# Fitting a nanobody to a phosphohistidine phosphatase

The surface covered by this nanobody was an aromatic-rich helix, bordered by polar loop and strand residues, on a phosphohistidine phosphatase from Alteromonadaceae. Every structure and binding effect described here was predicted by computer rather than measured.

Target sequence: MYIFVMRHGEAAPSLQNDQQRPLNESGVAQAQQCGHWLESFSKRSKKPVSHAMVSPYLRTQQTFEHVSKITNIANVNENSDIVPNGNCQVMHYFIDQFAVKNNDLTGLLLVSHMPFVSYFIDEMCDIHTSKIFSTGTIVCLDYNVDESKGYIYDSFTPD

Starting nanobody: QVKLEESGGGLVQAGGSLRLSCAASERASRILVMAWFRQAPGAEREFVAVIAWSTGTTYYADSVKGRFTISRDNAKVTVYLQMNNLKREDTAVYFCAVLLPGPRRSRGERNLYWGQGTQVTVSS

Backbone model:
């Protein structure tokens, strides 16, 4: 199955409440580019992004909002385990259980933050890239649920 | 080694309720997730419910959604499974499981530890 690991779009500077920092205009444009890339990927692979898990932070919620206007994602859940300091081992376990119980899962989108997204791809692939995601970057994993392991299949970085 | 003490199983009539408990002999700060699985006679062990310890995020098997609720008590280091509107097909040995931190094991293995199981029997 494909797992799309996305960092939120560019956000306004933090003044007082980091969780409520909204996307700026560049971040909205990034999310829209990501939506088009995901739609194109789904058409080429013939596998839709069927499910999404989105961090509760405003910037990740807004990123997903703009993505979902372009590529339809039928099943969406807010997920507090993919916040900036989330635990990748917890999410690895959850995704494996989620994949076993959901036969209609064809593709999963995570909308999250640095450093989580960097640690997460290394955990899922058993590698040590320490990849730095710029805002709006998507990394696509080709993930084998039976082996509980994936590899980096593709990536996209918006302008 | 972590110890898991399961309790609350028994015999119940269809439509009835039971509450399972599982206390872990581990510090709450080391627990990543706790989960319930079940195994009916002649069947493979199947997932029932899971809770992320720090956040309280939950997931359920489709067969138990809306009838079962997983919850935790952080101070008692205990996970619960409230089972309502029980059906005959819910008859199984229910196993508590805990995921602890540790290096990734190959081929999907985890630092997952199991209780001994508690029998739930739903009669007509």
């Amino acid at each position: 199955m494909y797992i799309f690991v996305m960092r939120h779009g560019e956000a306004a500077p933090s003044l007082q409440n980091d969780q409520q920092r909204p996307l700026n205009e560049s971040g909205v444009a990034q999310a829209q580019q990501c939506g088009h890339w995901l739609e194109s990927f789904s058409k080429r692979s013939k596998k839709p992004v069927s499910h999404a898990m989105v961090s509760p932070y405003l910037r990740t919620q807004q990123t997903f909002e703009h993505v979902s206007k372009i590529t339809n994602i039928a099943n969406v859940n807010e997920n507090s385990d993919i916040v900036p300091n989330g635990n990748c081992q917890v999410m690895h376990y959850f995704i494996d259980q989620f994949a076993v119980k959901n036969n209609d899962l064809t593709g999963l989108l995570l909308v999250s933050h640095m450093p989580f997204v960097s640690y997460f791809i290394d955990e899922m692939c058993d590698i040590h890239t320490s990849k730095i995601f710029s805002t709006g970057t998507i990394v696509c994993l080709d993930y084998n649920v039976d082996e509980s392991k994936g590899y980096i299949y593709d990536s996209f970085t918006p302008d | 080694q972590v110890k898991l003490e399961e309790s609350g199983g028994g015999l119940v009539q269809a439509g009835g309720s039971l509450r399972l408990s599982c206390a872990a002999s581990e510090r709450a700060s080391r627990i990543l997730v706790m989960a319930w699985f079940r195994q009916a006679p002649g069947a493979e062990r199947e997932f029932v419910a899971v809770i992320a310890w720090s956040t309280g995020t939950t997931y359920y098997a489709d067969s138990v959604k809306g009838r079962f609720t997983i919850s935790r008590d952080n101070a008692k280091v205990t996970v619960y499974l409230q089972m309502n509107n029980l059906k005959r097909e819910d008859t199984a040995v229910y196993f508590c499981a805990v995921l602890l931190p540790g290096p990734r094991r190959s081929r999907g293995e985890r630092n997952l530890y199991w209780g001994q199981g508690t029998q739930v029997t739903v009669s007509s």

Numbering is sequential along each chain and follows no antibody scheme. The target helix presented Q89, V90, Y93, F94, D96, Q97 and F98, with D81 in a nearby loop and S148 on a strand. All mutations were in the binder, and each step was made on and compared with the running best, initially the starting design.

## 1. R104P

Consider R104P, which was predicted to worsen binding. In CDR3, the binder's R104 had hydrogen-bonded to the backbone of target S148. The variant could not be placed reliably, but proline cannot donate such a bond and may also have distorted the loop. The mutation was dropped.

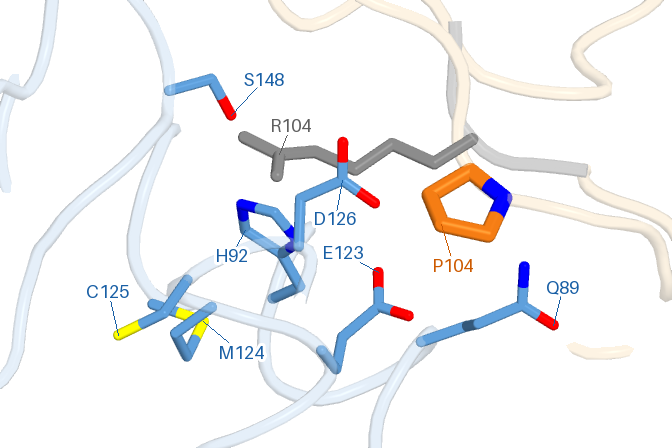
R104P near target H92, D126 and S148, with the old side chain gray, the new one orange and target residues blue. Dashes in these pictures mark polar contacts in a single prediction; some don't hold up in repeat predictions, and the text doesn't count them.

## 2. V33T

Computed against the running best, V33T was strongly negative for binding and was discarded. This CDR1 valine had rested against target V90 and Y93. Threonine has nearly the same shape but replaces a methyl with a hydroxyl. No dependable structure emerged, though burying that polar group against a nonpolar surface was a plausible cost.

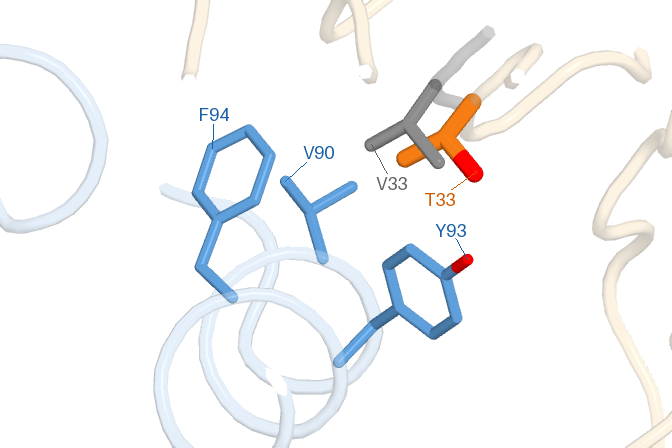
V33T beside target V90, Y93 and F94.

## 3. T55V+Y59K+R104K

Modeling suggested that, upon T55V+Y59K+R104K, the binder lost much of its affinity. In CDR2, T55 had touched target S80 and hydrogen-bonded to target D81, while binder Y59 lay against target F98. The mutations removed a hydroxyl, an aromatic ring and the arginine that reached target S148. With the pose uncertain, blame could not be assigned, and none was kept.

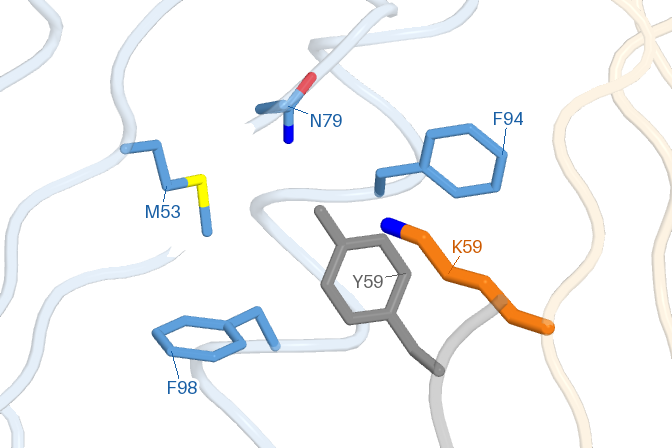
Y59K with target N79, F94 and F98.

## 4. L32F

Under L32F, predicted binding was worse, so leucine stayed. This CDR1 residue had nestled against target Q89 and V90. Phenylalanine is also hydrophobic, but larger and flatter, which suggested that shape mattered here. The modeled complex was too uncertain to confirm a clash.

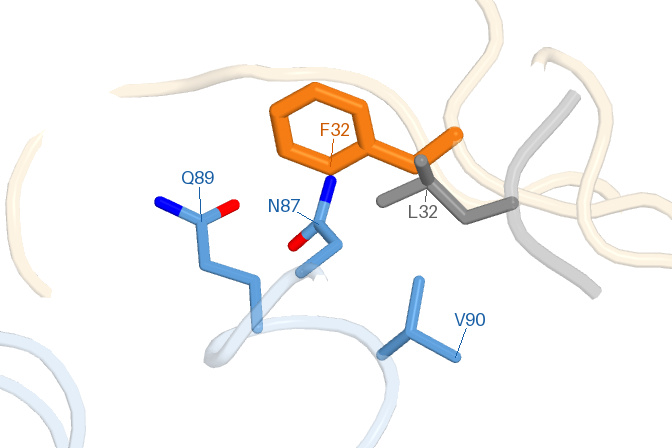
L32F next to target N87, Q89 and V90.

## 5. R110L

Consider R110L, which weakened computed binding and was set aside. The CDR3 arginine had lain along target Y93, formed a salt bridge with target D96 and hydrogen-bonded to target S148. Leucine offers only nonpolar contact, so missing polar interactions were a likely cause, although no trustworthy pose showed this.

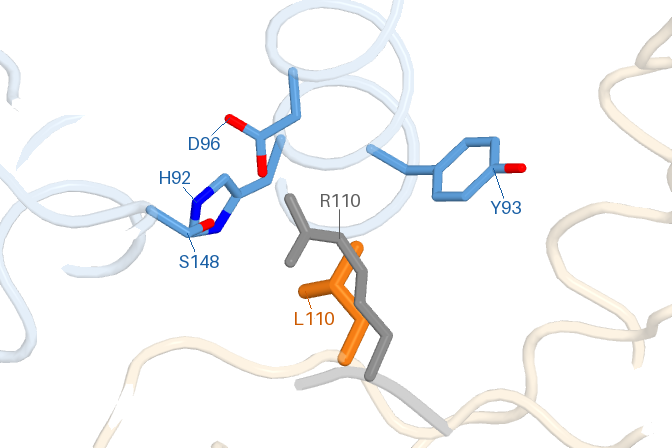
R110L among target H92, Y93, D96 and S148.

## 6. L32Y+Y59R+R110L

Compared with the running best, L32Y+Y59R+R110L had a strongly negative computed effect on binding. It repeated the unfavorable R110L, added bulk beside target Q89 and V90, and replaced the ring against target F98 with a charged chain. The binder's placement was unresolved and the effects could not be separated. The starting design remained the running best.

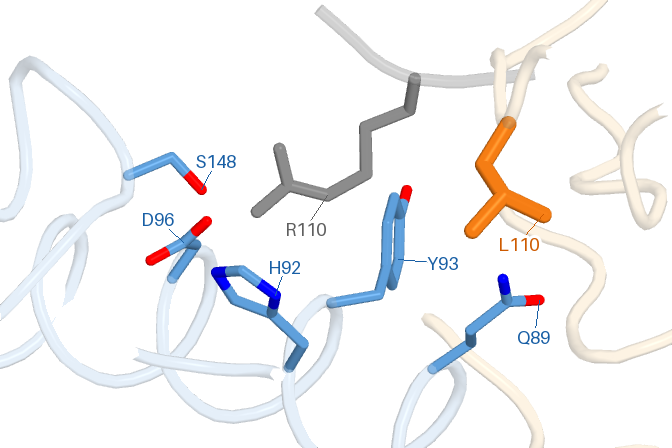
R110L, with the variant laid onto the earlier design's pose, near target Y93, D96 and S148.

## 7. Y59H

Modeling suggested that, upon Y59H, the binder gained affinity, and this became the running best. Tyrosine had contacted target F98, whereas histidine met target F94, Q97 and F98 and hydrogen-bonded to the Q97 backbone. The smaller polar ring apparently fitted the helix better, outweighing a lost contact between the binder's framework F47 and target K101.

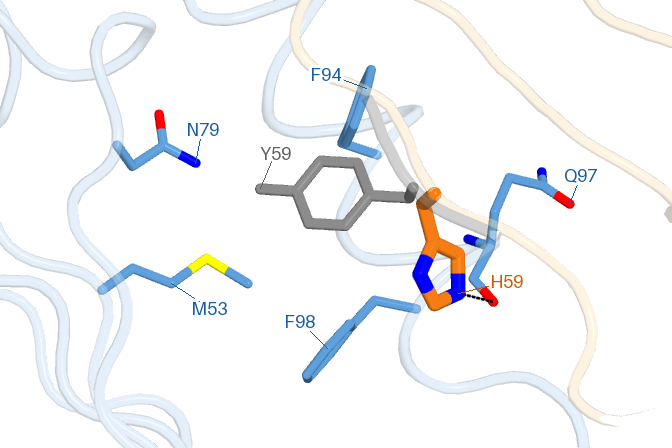
Y59H beside target F94, Q97 and F98.

## 8. G102L+R104N+G108A

Under G102L+R104N+G108A, modeled binding was worse, and these CDR3 mutations were dropped. Binder L102 kept the backbone hydrogen bond to target Q89. The shorter N104 lost arginine's contacts with target D126 and S148, and binder A108 found no stable partner where glycine had grazed target E147 and S148.

Elsewhere, binder F47 regained target K101, and binder R105 formed a salt bridge with target E123. Losing R104 may have outweighed those gains, consistent with step 1, but that mutation was not isolated.

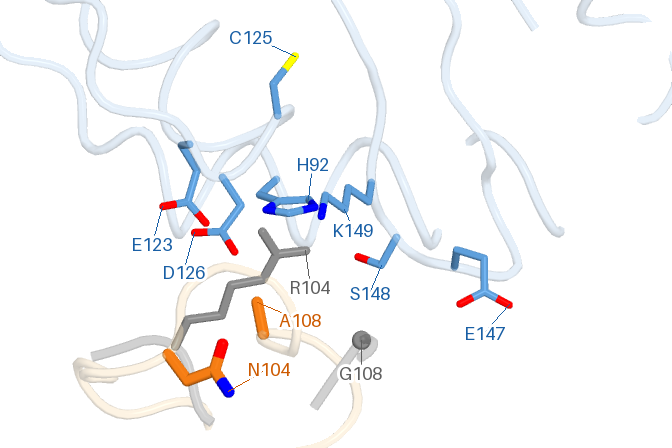
R104N+G108A near target D126, E147 and S148.

## 9. V33I

Consider V33I, which was predicted to worsen binding greatly. Isoleucine added just one carbon where valine had met target V90 and Y93, yet no convincing complex resulted. Together with V33T, this suggested a snug site sensitive to both size and polarity. Valine was retained.

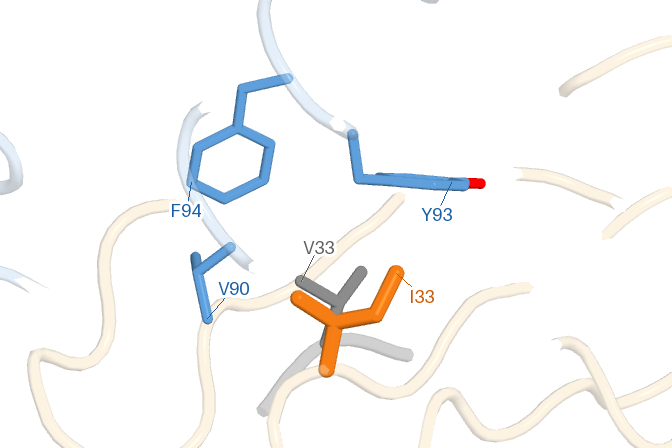
V33I with target V90, Y93 and F94.

## 10. A52W+T57F+G102E

Computed against the running best, A52W+T57F+G102E was strongly negative for binding and was rejected. Binder A52 and T57 had both touched target F94, with T57 also hydrogen-bonding to target D81. Large rings may have crowded this part of CDR2, and glutamate may have disturbed the CDR3 backbone bond to target Q89. Without a reliable structure, either remained conjecture.

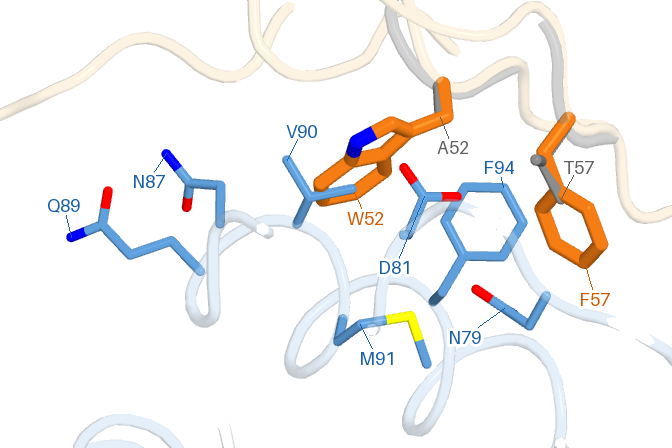
A52W+T57F, overlaid on the earlier design's pose, near target D81, V90 and F94.

## 11. A52S

Modeling suggested that the binder gained affinity upon A52S, which joined Y59H in the running best. Alanine's contact with target F94 gave way to a hydrogen bond from serine to target D81. A small hydroxyl probably suited this spot because it could reach the carboxylate while adding little bulk.

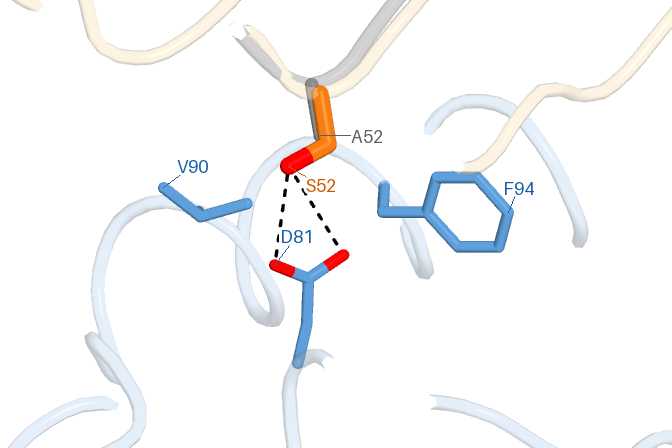
A52S beside target D81, V90 and F94.

## 12. V50L

Under V50L, predicted binding was better, and the mutation was carried forward. This CDR2 valine had sat against target Y93 and F94. Leucine preserved those contacts and also reached target Q97, so its extra length presumably filled spare room along the helix.

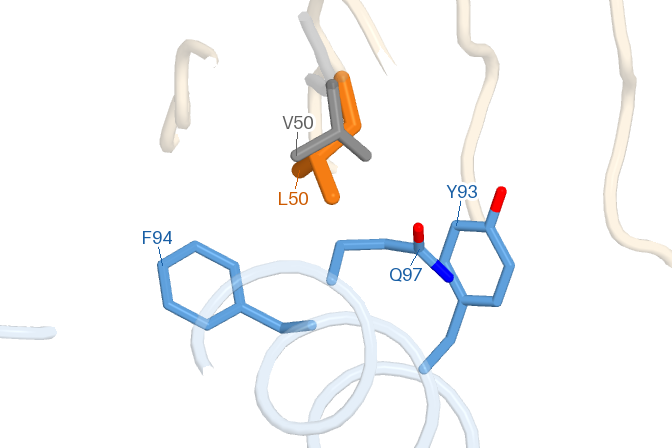
V50L with target Y93, F94 and Q97.

## 13. L112I

Consider L112I, which left computed binding about the same. Both isomers contacted target Y93 from CDR3, suggesting that the position of the side chain's branch mattered little here. The running best kept leucine.

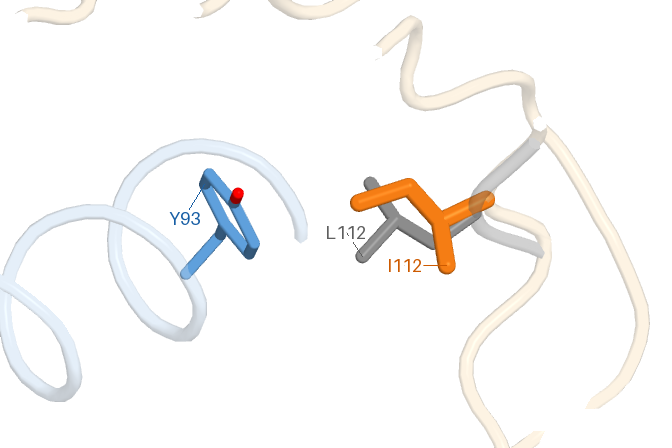
L112I next to target Y93.

## 14. S54T+T58V+H59R

Relative to the running best, the computed outcome of S54T+T58V+H59R was strongly negative for binding, and none was adopted. Binder S54 and T58 had only brushed target D81 and F94, respectively, whereas binder H59 lay against target F94, Q97 and F98. Exchanging that compact ring for a long charged chain was the natural suspect, but the pose was doubtful and the other mutations could have reshaped CDR2.

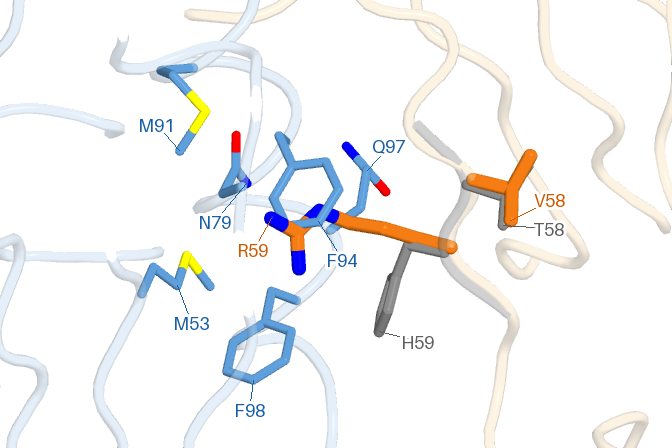
T58V+H59R, superimposed on the earlier design's pose, near target F94, Q97 and F98.

## 15. T55K+R110H+L112I

Modeling suggested that, upon T55K+R110H+L112I, the binder gained affinity, and all three entered the running best. Binder K55 stayed against target S80 and D81 without threonine's hydrogen bond, though its positive charge may have suited the aspartate. Binder H110 gave up the salt bridge and the bond to target S148, but kept target Y93, added target H92 and hydrogen-bonded to target D96.

Binder I112 still touched target Y93. Its neutrality in step 13 pointed toward the other mutations, but neither could be credited individually.

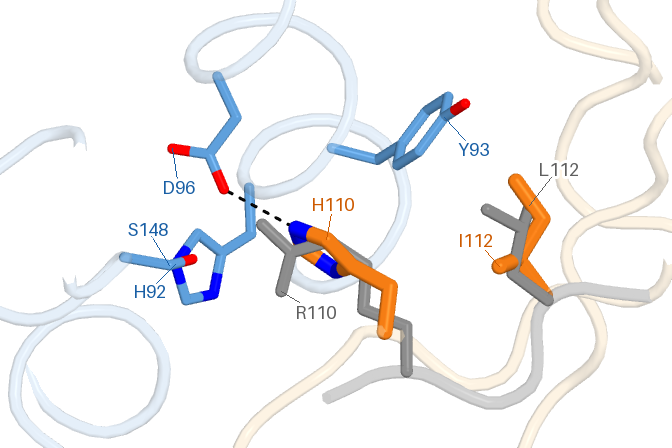
R110H+L112I among target H92, Y93, D96 and S148.

## 16. L32Y+T57S+T58N

Under L32Y+T57S+T58N, predicted binding was far worse, and the running best stood. Tyrosine put a ring beside target Q89 and V90. Serine kept a hydroxyl for target D81 but lacked a methyl that may have helped against target F94, which binder T58 had scarcely met. The variant had no well-defined placement, leaving the cause open.

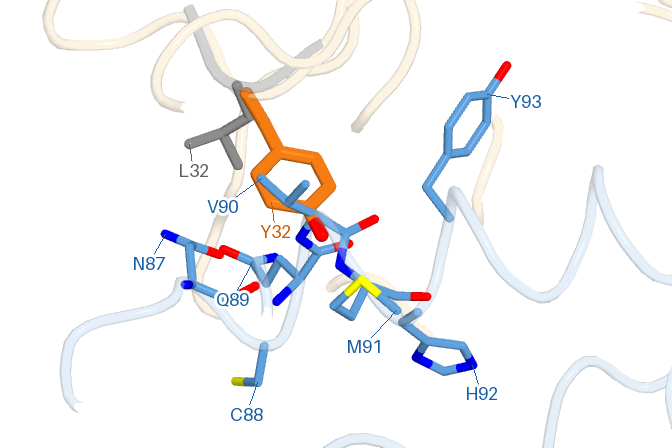
L32Y, laid onto the earlier design's pose, near target N87, Q89 and V90.

## 17. L32H

Consider L32H, which sharply weakened modeled binding and was discarded. Histidine put a polar ring where leucine had contacted target Q89 and V90. Like the phenylalanine and tyrosine variants, it yielded no dependable complex, suggesting that this site preferred an aliphatic side chain to a ring.

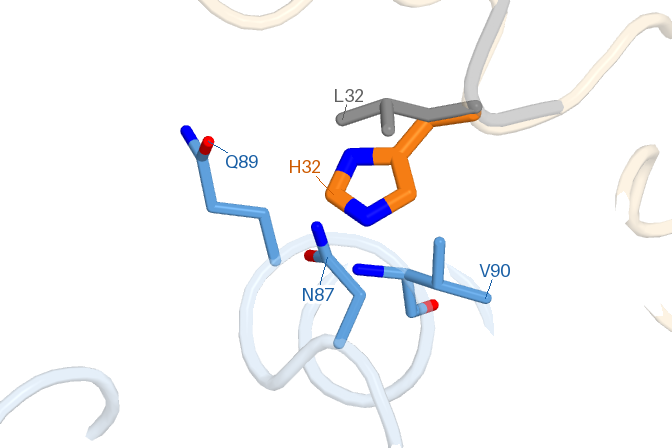
L32H, overlaid on the earlier design's pose, beside target N87, Q89 and V90.

## The resulting design

The overall best carried V50L+A52S+T55K+Y59H+R110H+L112I. It was predicted to bind far better than the starting nanobody, and its interface was modeled with confidence.

Final sequence: QVKLEESGGGLVQAGGSLRLSCAASERASRILVMAWFRQAPGAEREFVALISWSKGTTHYADSVKGRFTISRDNAKVTVYLQMNNLKREDTAVYFCAVLLPGPRRSRGEHNIYWGQGTQVTVSS

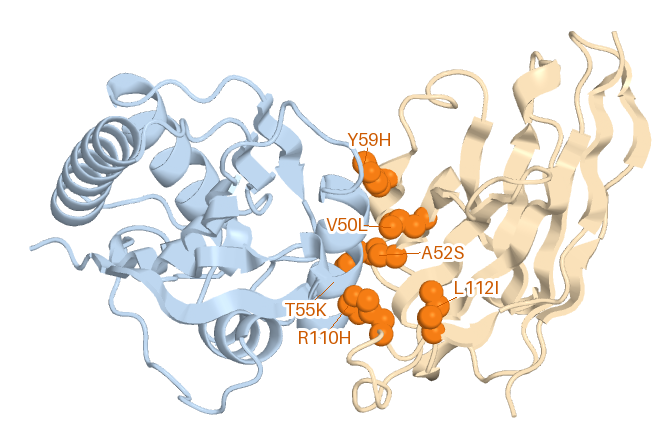
The whole final complex, with the target pale blue, the binder pale orange and side chains that differ from the start as orange spheres.

## What this target wants from a binder

The predictions favored closely fitted aliphatic side chains over target V90, Y93 and F94, supplied by binder L32, V33, L50, L99 and I112. Binder position 50 benefited from leucine's reach, position 112 accepted either leucine or isoleucine, and position 59 did best with a compact histidine against target F94, Q97 and F98.

Around that core, they favored polar partners. Binder S52 and T57 offered small hydroxyls to target D81, binder R104 reached target H92 and S148, and the backbone of binder G102 bonded to target Q89. At binder position 110, arginine or histidine could both lie against target Y93 and engage target D96. Binder H110 and K55 were supported only as part of a combination.

The predictions argued against rings at binder position 32, added bulk or polarity at 33, replacing the arginine at 104, and leucine at 110. Long positive side chains at 59 and large aromatics at 52 and 57 also looked unfavorable, though they were tried only alongside other mutations.